# A nanobody against the strands and loops of a phage protein

The surface that this nanobody covers on its target, a phage protein, is built from β-strands, the loops around them and short stretches of helix. It mixes nonpolar side chains with polar and charged ones. All structures and binding changes here are computed predictions, not laboratory measurements.

Target sequence: MSIFEQFRHYLATARLIDGFTVQMVTWIEQKGDGGKAQYMVFQPSGGTGRLDDLSADDNVQVILVSGQNDPQPVIQRAQEILDYVAAHPDDDCLNAVFNLGGMPTPIPTQENRYIIRLLFRCTS

Starting nanobody: QLQLVESGGGLVQAGGSLRLSCTASGSSGIPGWFRQGPGKEREFVAYIERGGHDPYYADSVKGRFTISRDNAKNTLYLQMNSLKSEDTAVYYCAANNPVFEFGAVWGKGTRVTVSS

Structure prediction before any mutation:
């Protein structure tokens, strides 16, 4: 089981993925939902620039994508995830979990959605 | 620039097998496989880490599909076994866009048709 699958399981056990369309690796906007769906995307290795970083146990990026014009539920869930990780730095599969960088400013998209990108270090 | 070229698609009977290839050129990305069936949204199929050790699969293909990579050839493979009619789709490889937000770099796709 990859580290980002283990981190998804860690959040799922805490019911922190509920209400989200969960996607792996990249965000794919679904058609036909009237823009209501919100997404949680699990990306390995922290996601930007260099993909030859070999600290494979180190970084998982969680990207929350809001419903159109509705950023508050993802802002709230992002805070809940940060609080949970601070209180629960391990589980049955992960030896250590901690957040890097805190709560970022939400980024607007061309699709009238907001993105919050959370970065975590995970060891298994 | 990163360019992705898929190959290996074709017509196959249900229960059959195909092997897809994706060759990447340019800078690094983390290739994964996605597919889009007729009238459906594009969906995730498989991902493997650059080291080739931790594959991840969509539930619909677990136990039937195998992702692997040959780093010397900069090539990603998808071995598809026990094919079903619902596997009929255009298959894409994709890598994360290195620009900061989200999205992917996509190939043009290779068509797989599974007949009964």

Residues are numbered sequentially along each chain, not by an antibody convention. Each round makes one or more replacements in the parent, the best design so far. The starting nanobody has no reliably predicted position on the target, so its contacts cannot be assigned.

## The binding loops and their flanks

Round 1 makes Asp54Arg in the binder's second binding loop, CDR2, and the variant looks like neither a better nor a worse predicted binder than the parent. The charge is reversed, but neither version settles into a dependable pose, and the parent stays.

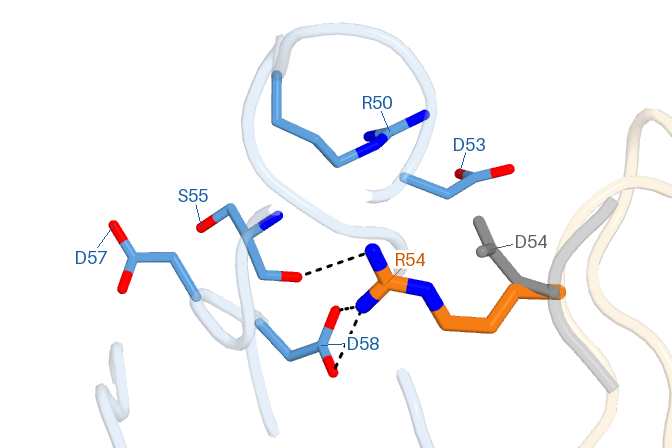
Asp54Arg near target Asp53, Asp57 and Asp58, with the parent laid onto the variant's pose; the old side chain is gray, the new one orange and target residues blue. Each close-up shows one of several predicted models, with close polar atoms joined by dashes; the discussion ignores those that don't recur across predictions.

Round 2 combines Arg50Gly, Asn96Arg and Phe102Met, and next to the parent the variant is predicted to bind worse. CDR2 loses a positive charge, while the third loop, CDR3, gains one and loses an aromatic ring. Their separate effects are unknown.

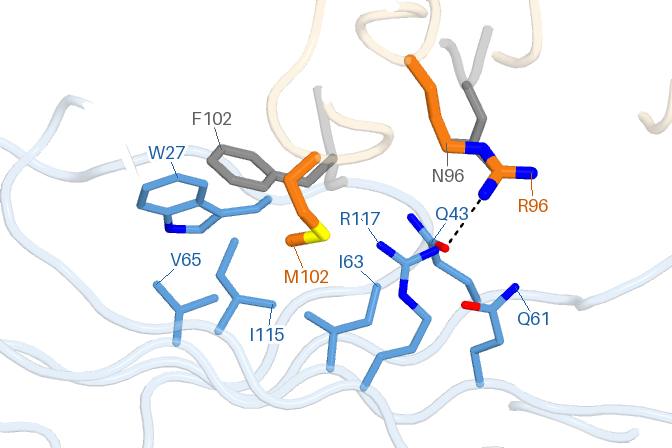
Phe102Met and Asn96Arg with target Trp27, Gln43, Ile63 and Arg117.

Round 3 tries Ser28Tyr, Tyr56Asn and Phe102Leu; predicted binding drops. The first loop, CDR1, gains a ring as the CDR2 flank and CDR3 each give one up. No trustworthy contacts are available to explain the decline.

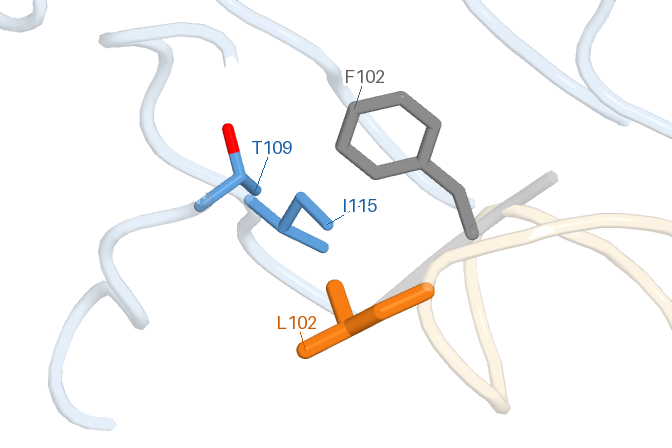
Phe102Leu with target Thr109 and Ile115, the parent laid onto the variant's pose.

In round 4, the variant with Tyr47Trp, Asp54Thr and Tyr56Asp looks like a worse binder than the parent in the model. These replacements redistribute bulk and negative charge around CDR2, but the placement remains uncertain and none can be blamed individually.

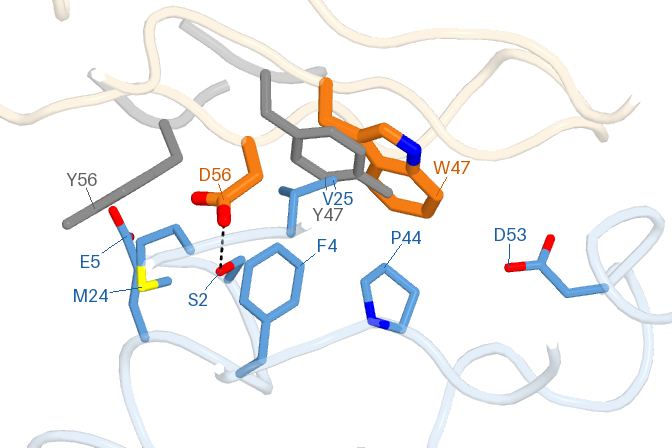
Tyr56Asp and Tyr47Trp with target Phe4, Glu5, Met24 and Pro44.

Round 5 brings Tyr47Lys, Asn97Arg and Phe102Tyr, and compared with the parent the variant is expected to bind worse. It adds positive charge beside CDR2 and within CDR3, along with a ring hydroxyl, without finding a definite site.

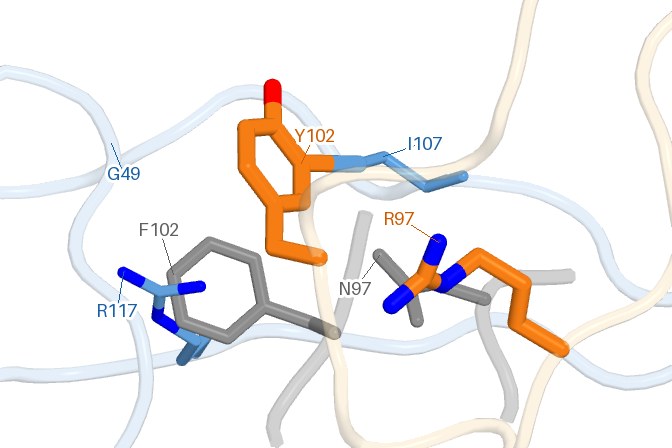
Phe102Tyr and Asn97Arg with target Gly49, Ile107 and Arg117, the parent laid onto the variant's pose.

Round 6 tries Phe100Leu; computed binding holds about steady. This CDR3 position loses its ring but stays nonpolar. With the complex unresolved, the tie says little about what the position needs.

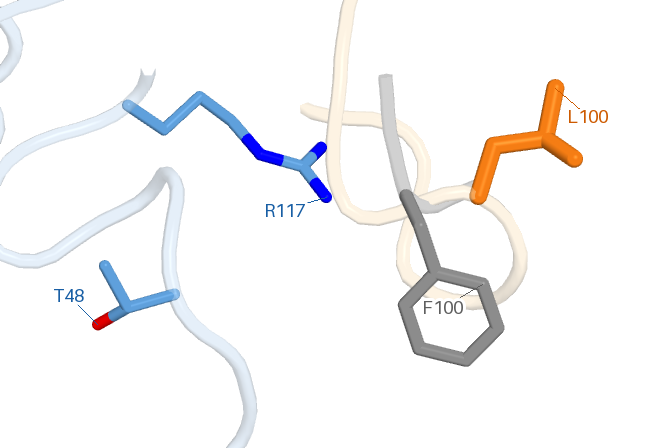
Phe100Leu with target Thr48 and Arg117.

The Pro98His variant of round 7 is modelled as neither better nor worse than the parent. Removing proline should loosen the CDR3 backbone, but no clear binding mode follows.

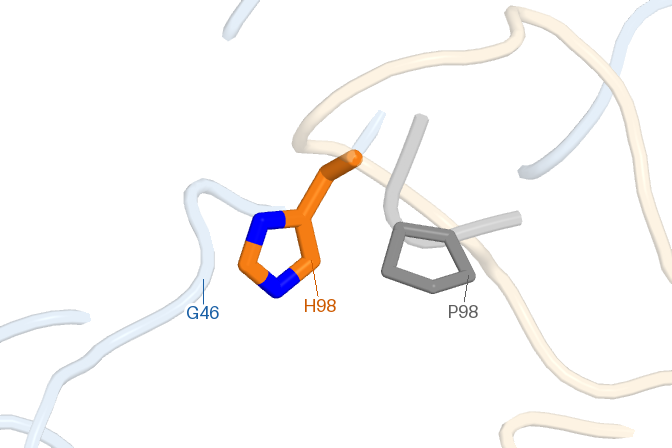
Pro98His with target Gly46, the parent laid onto the variant's pose.

Next to the parent, the Phe102Val variant of round 8 is predicted to bind about equally well. A small branched side chain substitutes for the ring at no evident cost, though in a binder that is still poorly placed.

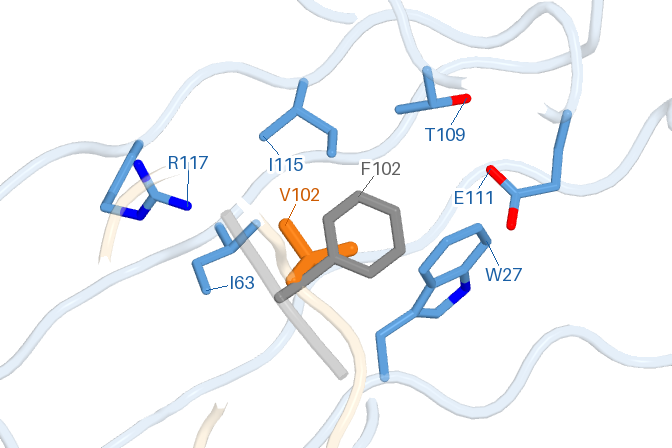
Phe102Val with target Trp27, Ile63, Thr109 and Ile115.

Round 9 tries Tyr56Arg; binding drops, according to the model. As a lone replacement, it suggests that this position prefers tyrosine to a flexible cation, although the pose is too doubtful to show why.

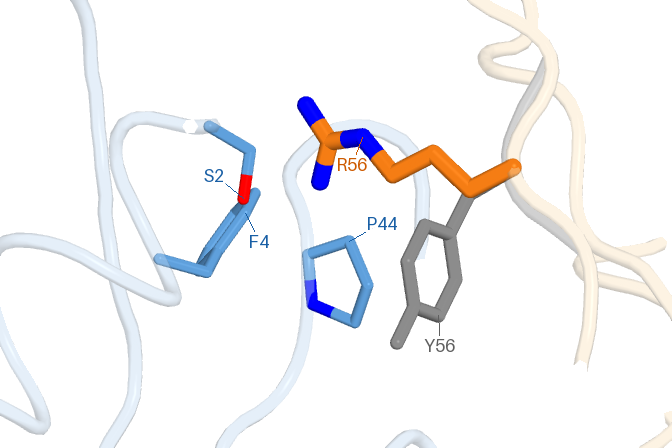
Tyr56Arg with target Ser2, Phe4 and Pro44, the parent laid onto the variant's pose.

In round 10, Tyr47Asn gives what looks like a worse predicted binder. A short amide offers less packing surface than a ring, which may matter, but no firm contacts support that reading here. The starting design is still the parent.

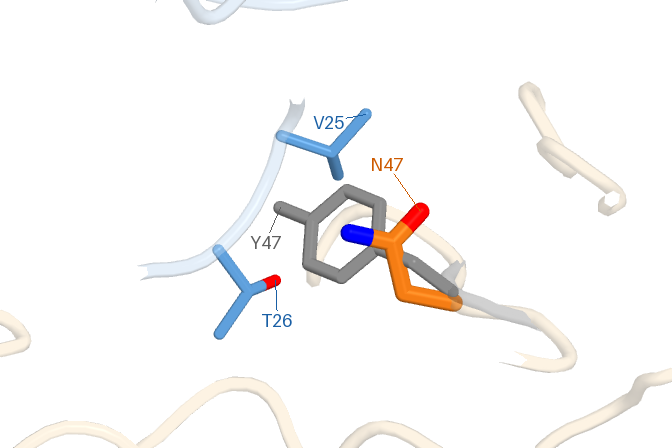
Tyr47Asn with target Val25 and Thr26, the parent laid onto the variant's pose.

## CDR3 and the neighbouring loops

Next to the parent, the Gly103Arg variant of round 11 is predicted to bind far better. The nanobody now takes a well-defined position, in which its Arg103 forms a salt bridge with Glu111 in a target loop. Glycine has no side chain to offer that carboxylate, whereas arginine brings both reach and opposite charge. The pairing plausibly anchors CDR3, and removing a flexible glycine may also help. This variant becomes the parent.

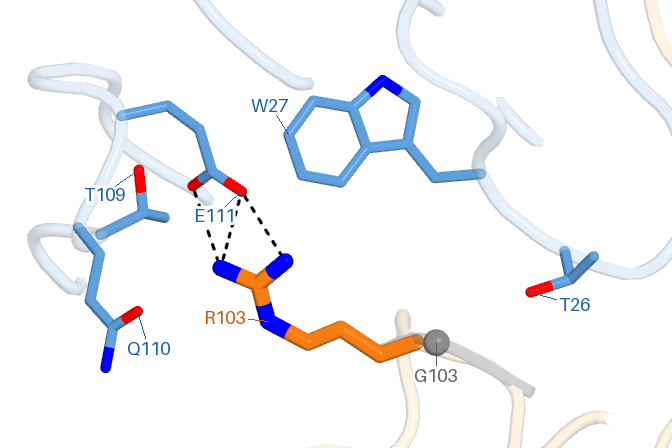
Gly103Arg with target Trp27, Thr109, Gln110 and Glu111.

Round 12 tries Arg50Asn, Tyr56Arg and Arg103Gln; predicted binding drops sharply. In the parent, binder Arg50 hydrogen-bonds to the backbone of target Gly46, binder Tyr56 rests against target Phe4, Glu5 and Met24, and binder Arg103 pairs with target Glu111. The variant no longer has a reliable pose. Rounds 9 and 11 make the changes at 56 and 103 likely contributors, but their shares cannot be separated. The parent is kept.

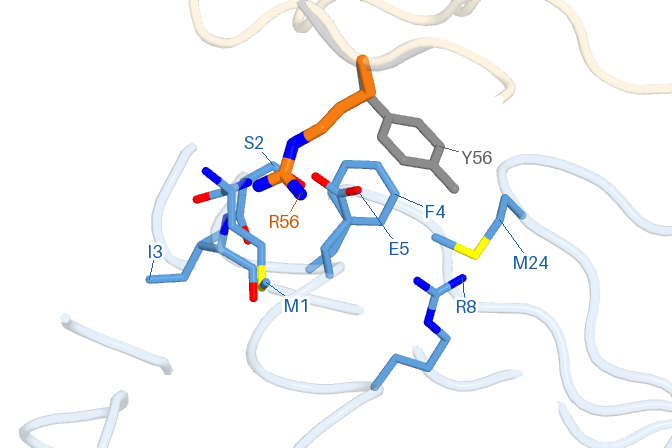
Tyr56Arg with target Phe4, Glu5, Arg8 and Met24, the variant laid onto the parent's pose.

Round 13 combines Pro31Trp, Arg50Met and Glu101Leu, and the result looks like neither a better nor a worse predicted binder. Binder Pro31 lies against target Val25 and binder Arg50 reaches target Gly46, whereas their replacements find no consistent partner. Binder Leu101 keeps the backbone hydrogen bond to target Gln43 but gives up the glutamate's hydrogen bond to target Gln61 and salt bridge with target Arg117. Either those interactions are dispensable or something offsets their loss; the contacts do not say which. None of the replacements is carried forward.

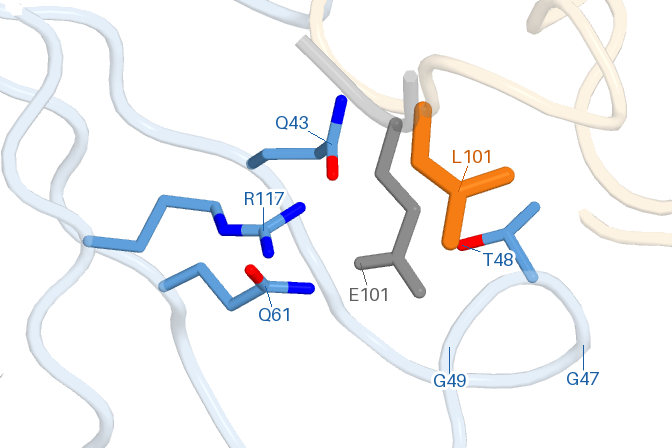
Glu101Leu with target Gln43, Gln61 and Arg117.

## Around target Asp57 and Thr26

Compared with the parent, the Glu49Leu variant of round 14 is expected to bind better. Binder Glu49, in CDR2, has no stable partner, while leucine packs against target Asp57. Contacts also appear elsewhere: binder Arg50 hydrogen-bonds to the backbone of the target's own Arg50, the backbone of binder Gly51 bonds to target Asp57, and binder Asn74 meets target Leu51. A reasonable inference is that removing a negative charge near the aspartate lets the loop sit closer. Leu49 joins Arg103 in the parent.

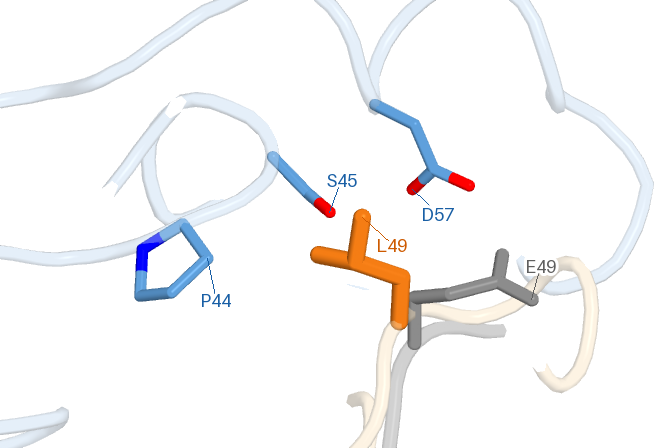
Glu49Leu with target Pro44, Ser45 and Asp57.

Round 15 tries Ala104Met in CDR3; modelled binding falls. The alanine both touches target Thr26 and makes a backbone hydrogen bond to it, but methionine keeps only the packing. Binder Phe102 also loses its backbone bond to Thr26, binder Glu101 its bond to target Gln61, and binder Phe44 its contact with target Met24. The longer side chain probably props the loop away from the surface, so alanine stays.

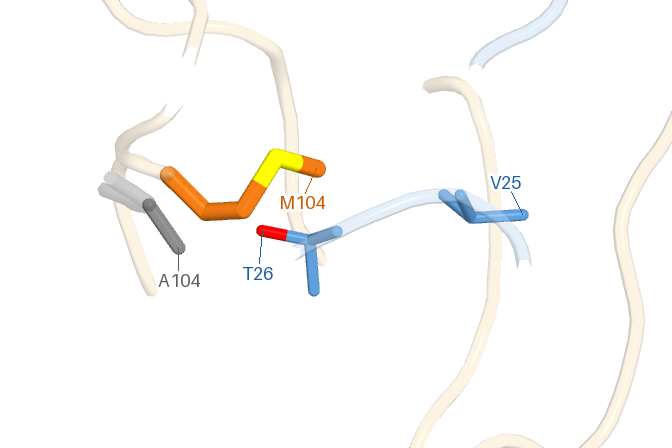
Ala104Met with target Val25 and Thr26.

## The target's amino terminus

In round 16, Asp54Arg looks like a far worse binder than the parent in the prediction. Binder Asp54 sits against target Ser2, while arginine only grazes target Ile3 and Asp57. Binder Leu49 gains a contact with target Pro44, but the interactions that binder Arg50, Gly51 and Asn74 acquired in round 14 disappear. Extra length or reversed charge seems to unseat CDR2, and aspartate is retained. The same replacement is neutral in round 1, presumably because that parent has no settled interface to disturb.

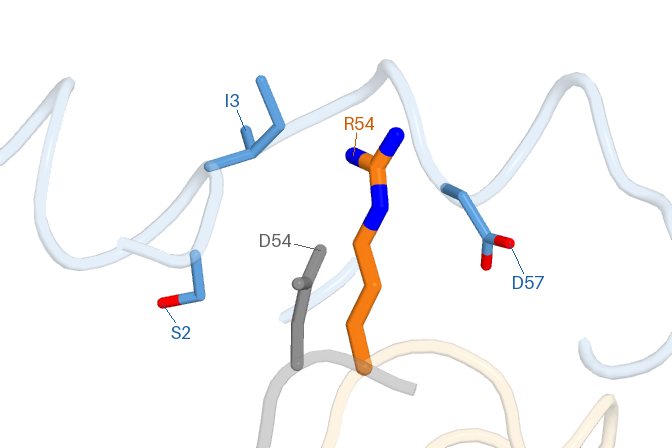
Asp54Arg with target Ser2, Ile3 and Asp57.

Next to the parent, the Tyr56Leu variant of round 17 is predicted to bind worse. Leucine still reaches target Glu5 and Met24 but misses Phe4 in the target's first helix, and binder Asn74 parts from target Leu51. Nonpolar character alone appears insufficient. A need for a broad ring against Phe4 would also fit the poorer variants carrying arginine, asparagine or aspartate here, although the last two came with other replacements. Tyrosine stays.

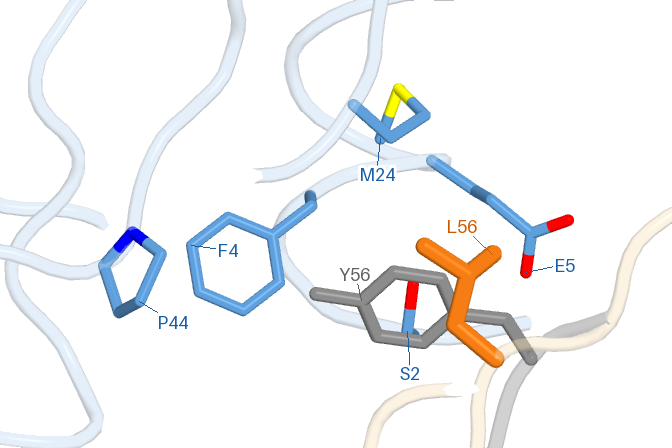
Tyr56Leu with target Phe4, Glu5 and Met24.

## The target segment from Ser45 to Asp57

Round 18 tries Ile30Arg in CDR1; computed binding drops steeply. Binder Ile30 merely brushes target Leu51, and arginine gains a hydrogen bond to the backbone of target Ser45. In CDR2, however, binder Arg50 and Gly51 lose their bonds to target Arg50 and Asp57, and binder Asp54 leaves target Ser2. Accommodating the long, charged side chain apparently shifts the adjacent loop, at a cost the new bond cannot repay. The parent is unchanged.

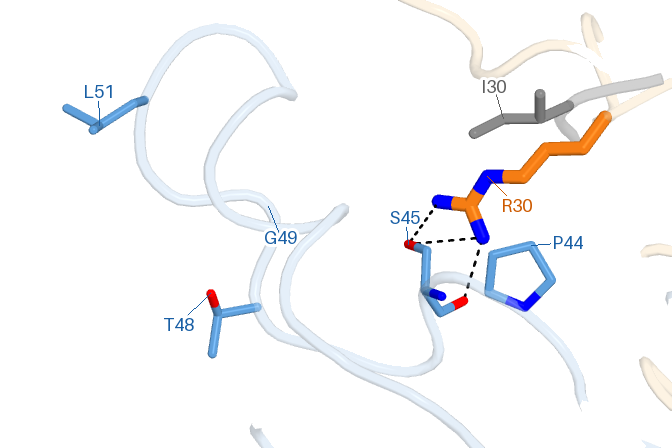
Ile30Arg with target Ser45, Thr48, Gly49 and Leu51.

Round 19 combines Arg50Ile, Asn96Lys and Phe102Tyr, and the variant looks like a better predicted binder than the parent. Binder Arg50 hydrogen-bonds to the backbone of target Thr48, Arg50 and Asp53, and lies against target Asp57 in a salt bridge. Isoleucine instead nestles against target Ser45, Leu51 and Leu54, with a backbone hydrogen bond to Asp57. Its branched hydrocarbon is a natural match for the leucines.

Binder Asn96 only skims target Val25, Gln43 and Gly47, whereas the longer lysine donates a hydrogen bond to the Gly47 backbone. Binder Tyr102 preserves what phenylalanine does, bonding through its backbone to target Thr26 and Trp27 and packing among target Trp27, Ile63, Thr109 and Ile115. The contacts change at positions 50 and 96, but no variant isolates the source of the gain. All three replacements are carried forward.

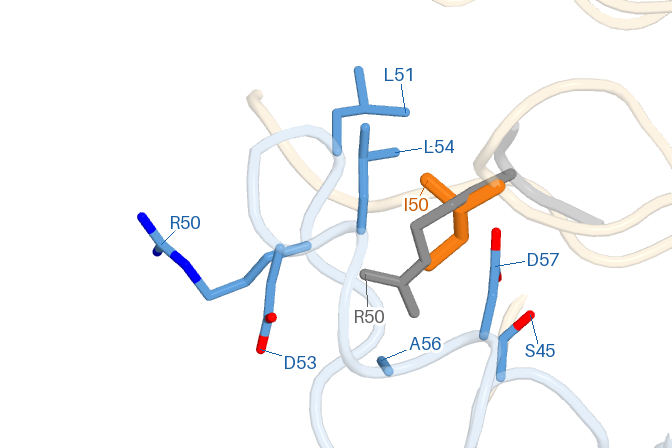
Arg50Ile with target Ser45, Leu51, Leu54 and Asp57.

## The whole interface

The best design overall is the round 19 variant, which carries Glu49Leu, Arg50Ile, Asn96Lys, Phe102Tyr and Gly103Arg. It is predicted to bind far better than the starting nanobody, and its interface is modelled with confidence.

Final nanobody: QLQLVESGGGLVQAGGSLRLSCTASGSSGIPGWFRQGPGKEREFVAYILIGGHDPYYADSVKGRFTISRDNAKNTLYLQMNSLKSEDTAVYYCAAKNPVFEYRAVWGKGTRVTVSS

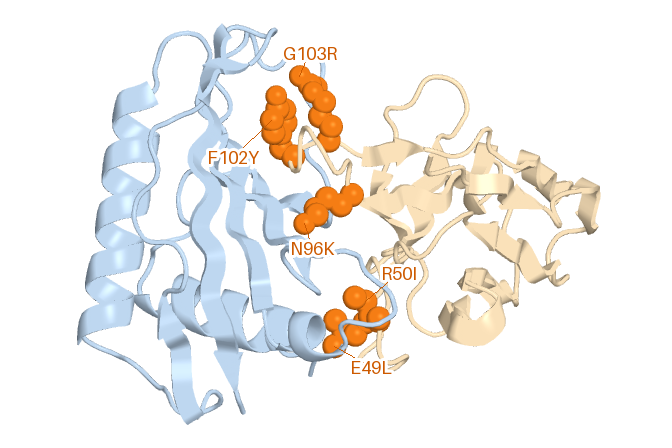
The final complex, with the target pale blue, the binder pale orange and the side chains that differ from the start as orange spheres.

In CDR3, the predictions favor arginine at binder position 103, opposite target Glu111, the replacement with the clearest benefit. Beside it they favor a small residue at 104, which leaves room for backbone hydrogen bonds to target Thr26. The best design also sets an aromatic ring at 102 against target Trp27, Ile63 and Ile115, and a lysine at 96 within reach of target Gly47, though neither is shown to be essential. Binder Glu101 pairs with target Arg117 but may be replaceable.

Around CDR2, the predictions favor leucine at binder position 49 and, less certainly, isoleucine at 50, facing the target segment that holds Leu51, Leu54 and Asp57. They also favor keeping the short Asp54 against target Ser2 and the aromatic Tyr56 against target Phe4. They count against a negative charge at binder position 49, arginine at 30 or 54, bulk at 104 and loss of the ring at 56. On this surface, a replacement that gains a local contact can still lower predicted binding when neighbouring backbone hydrogen bonds are lost.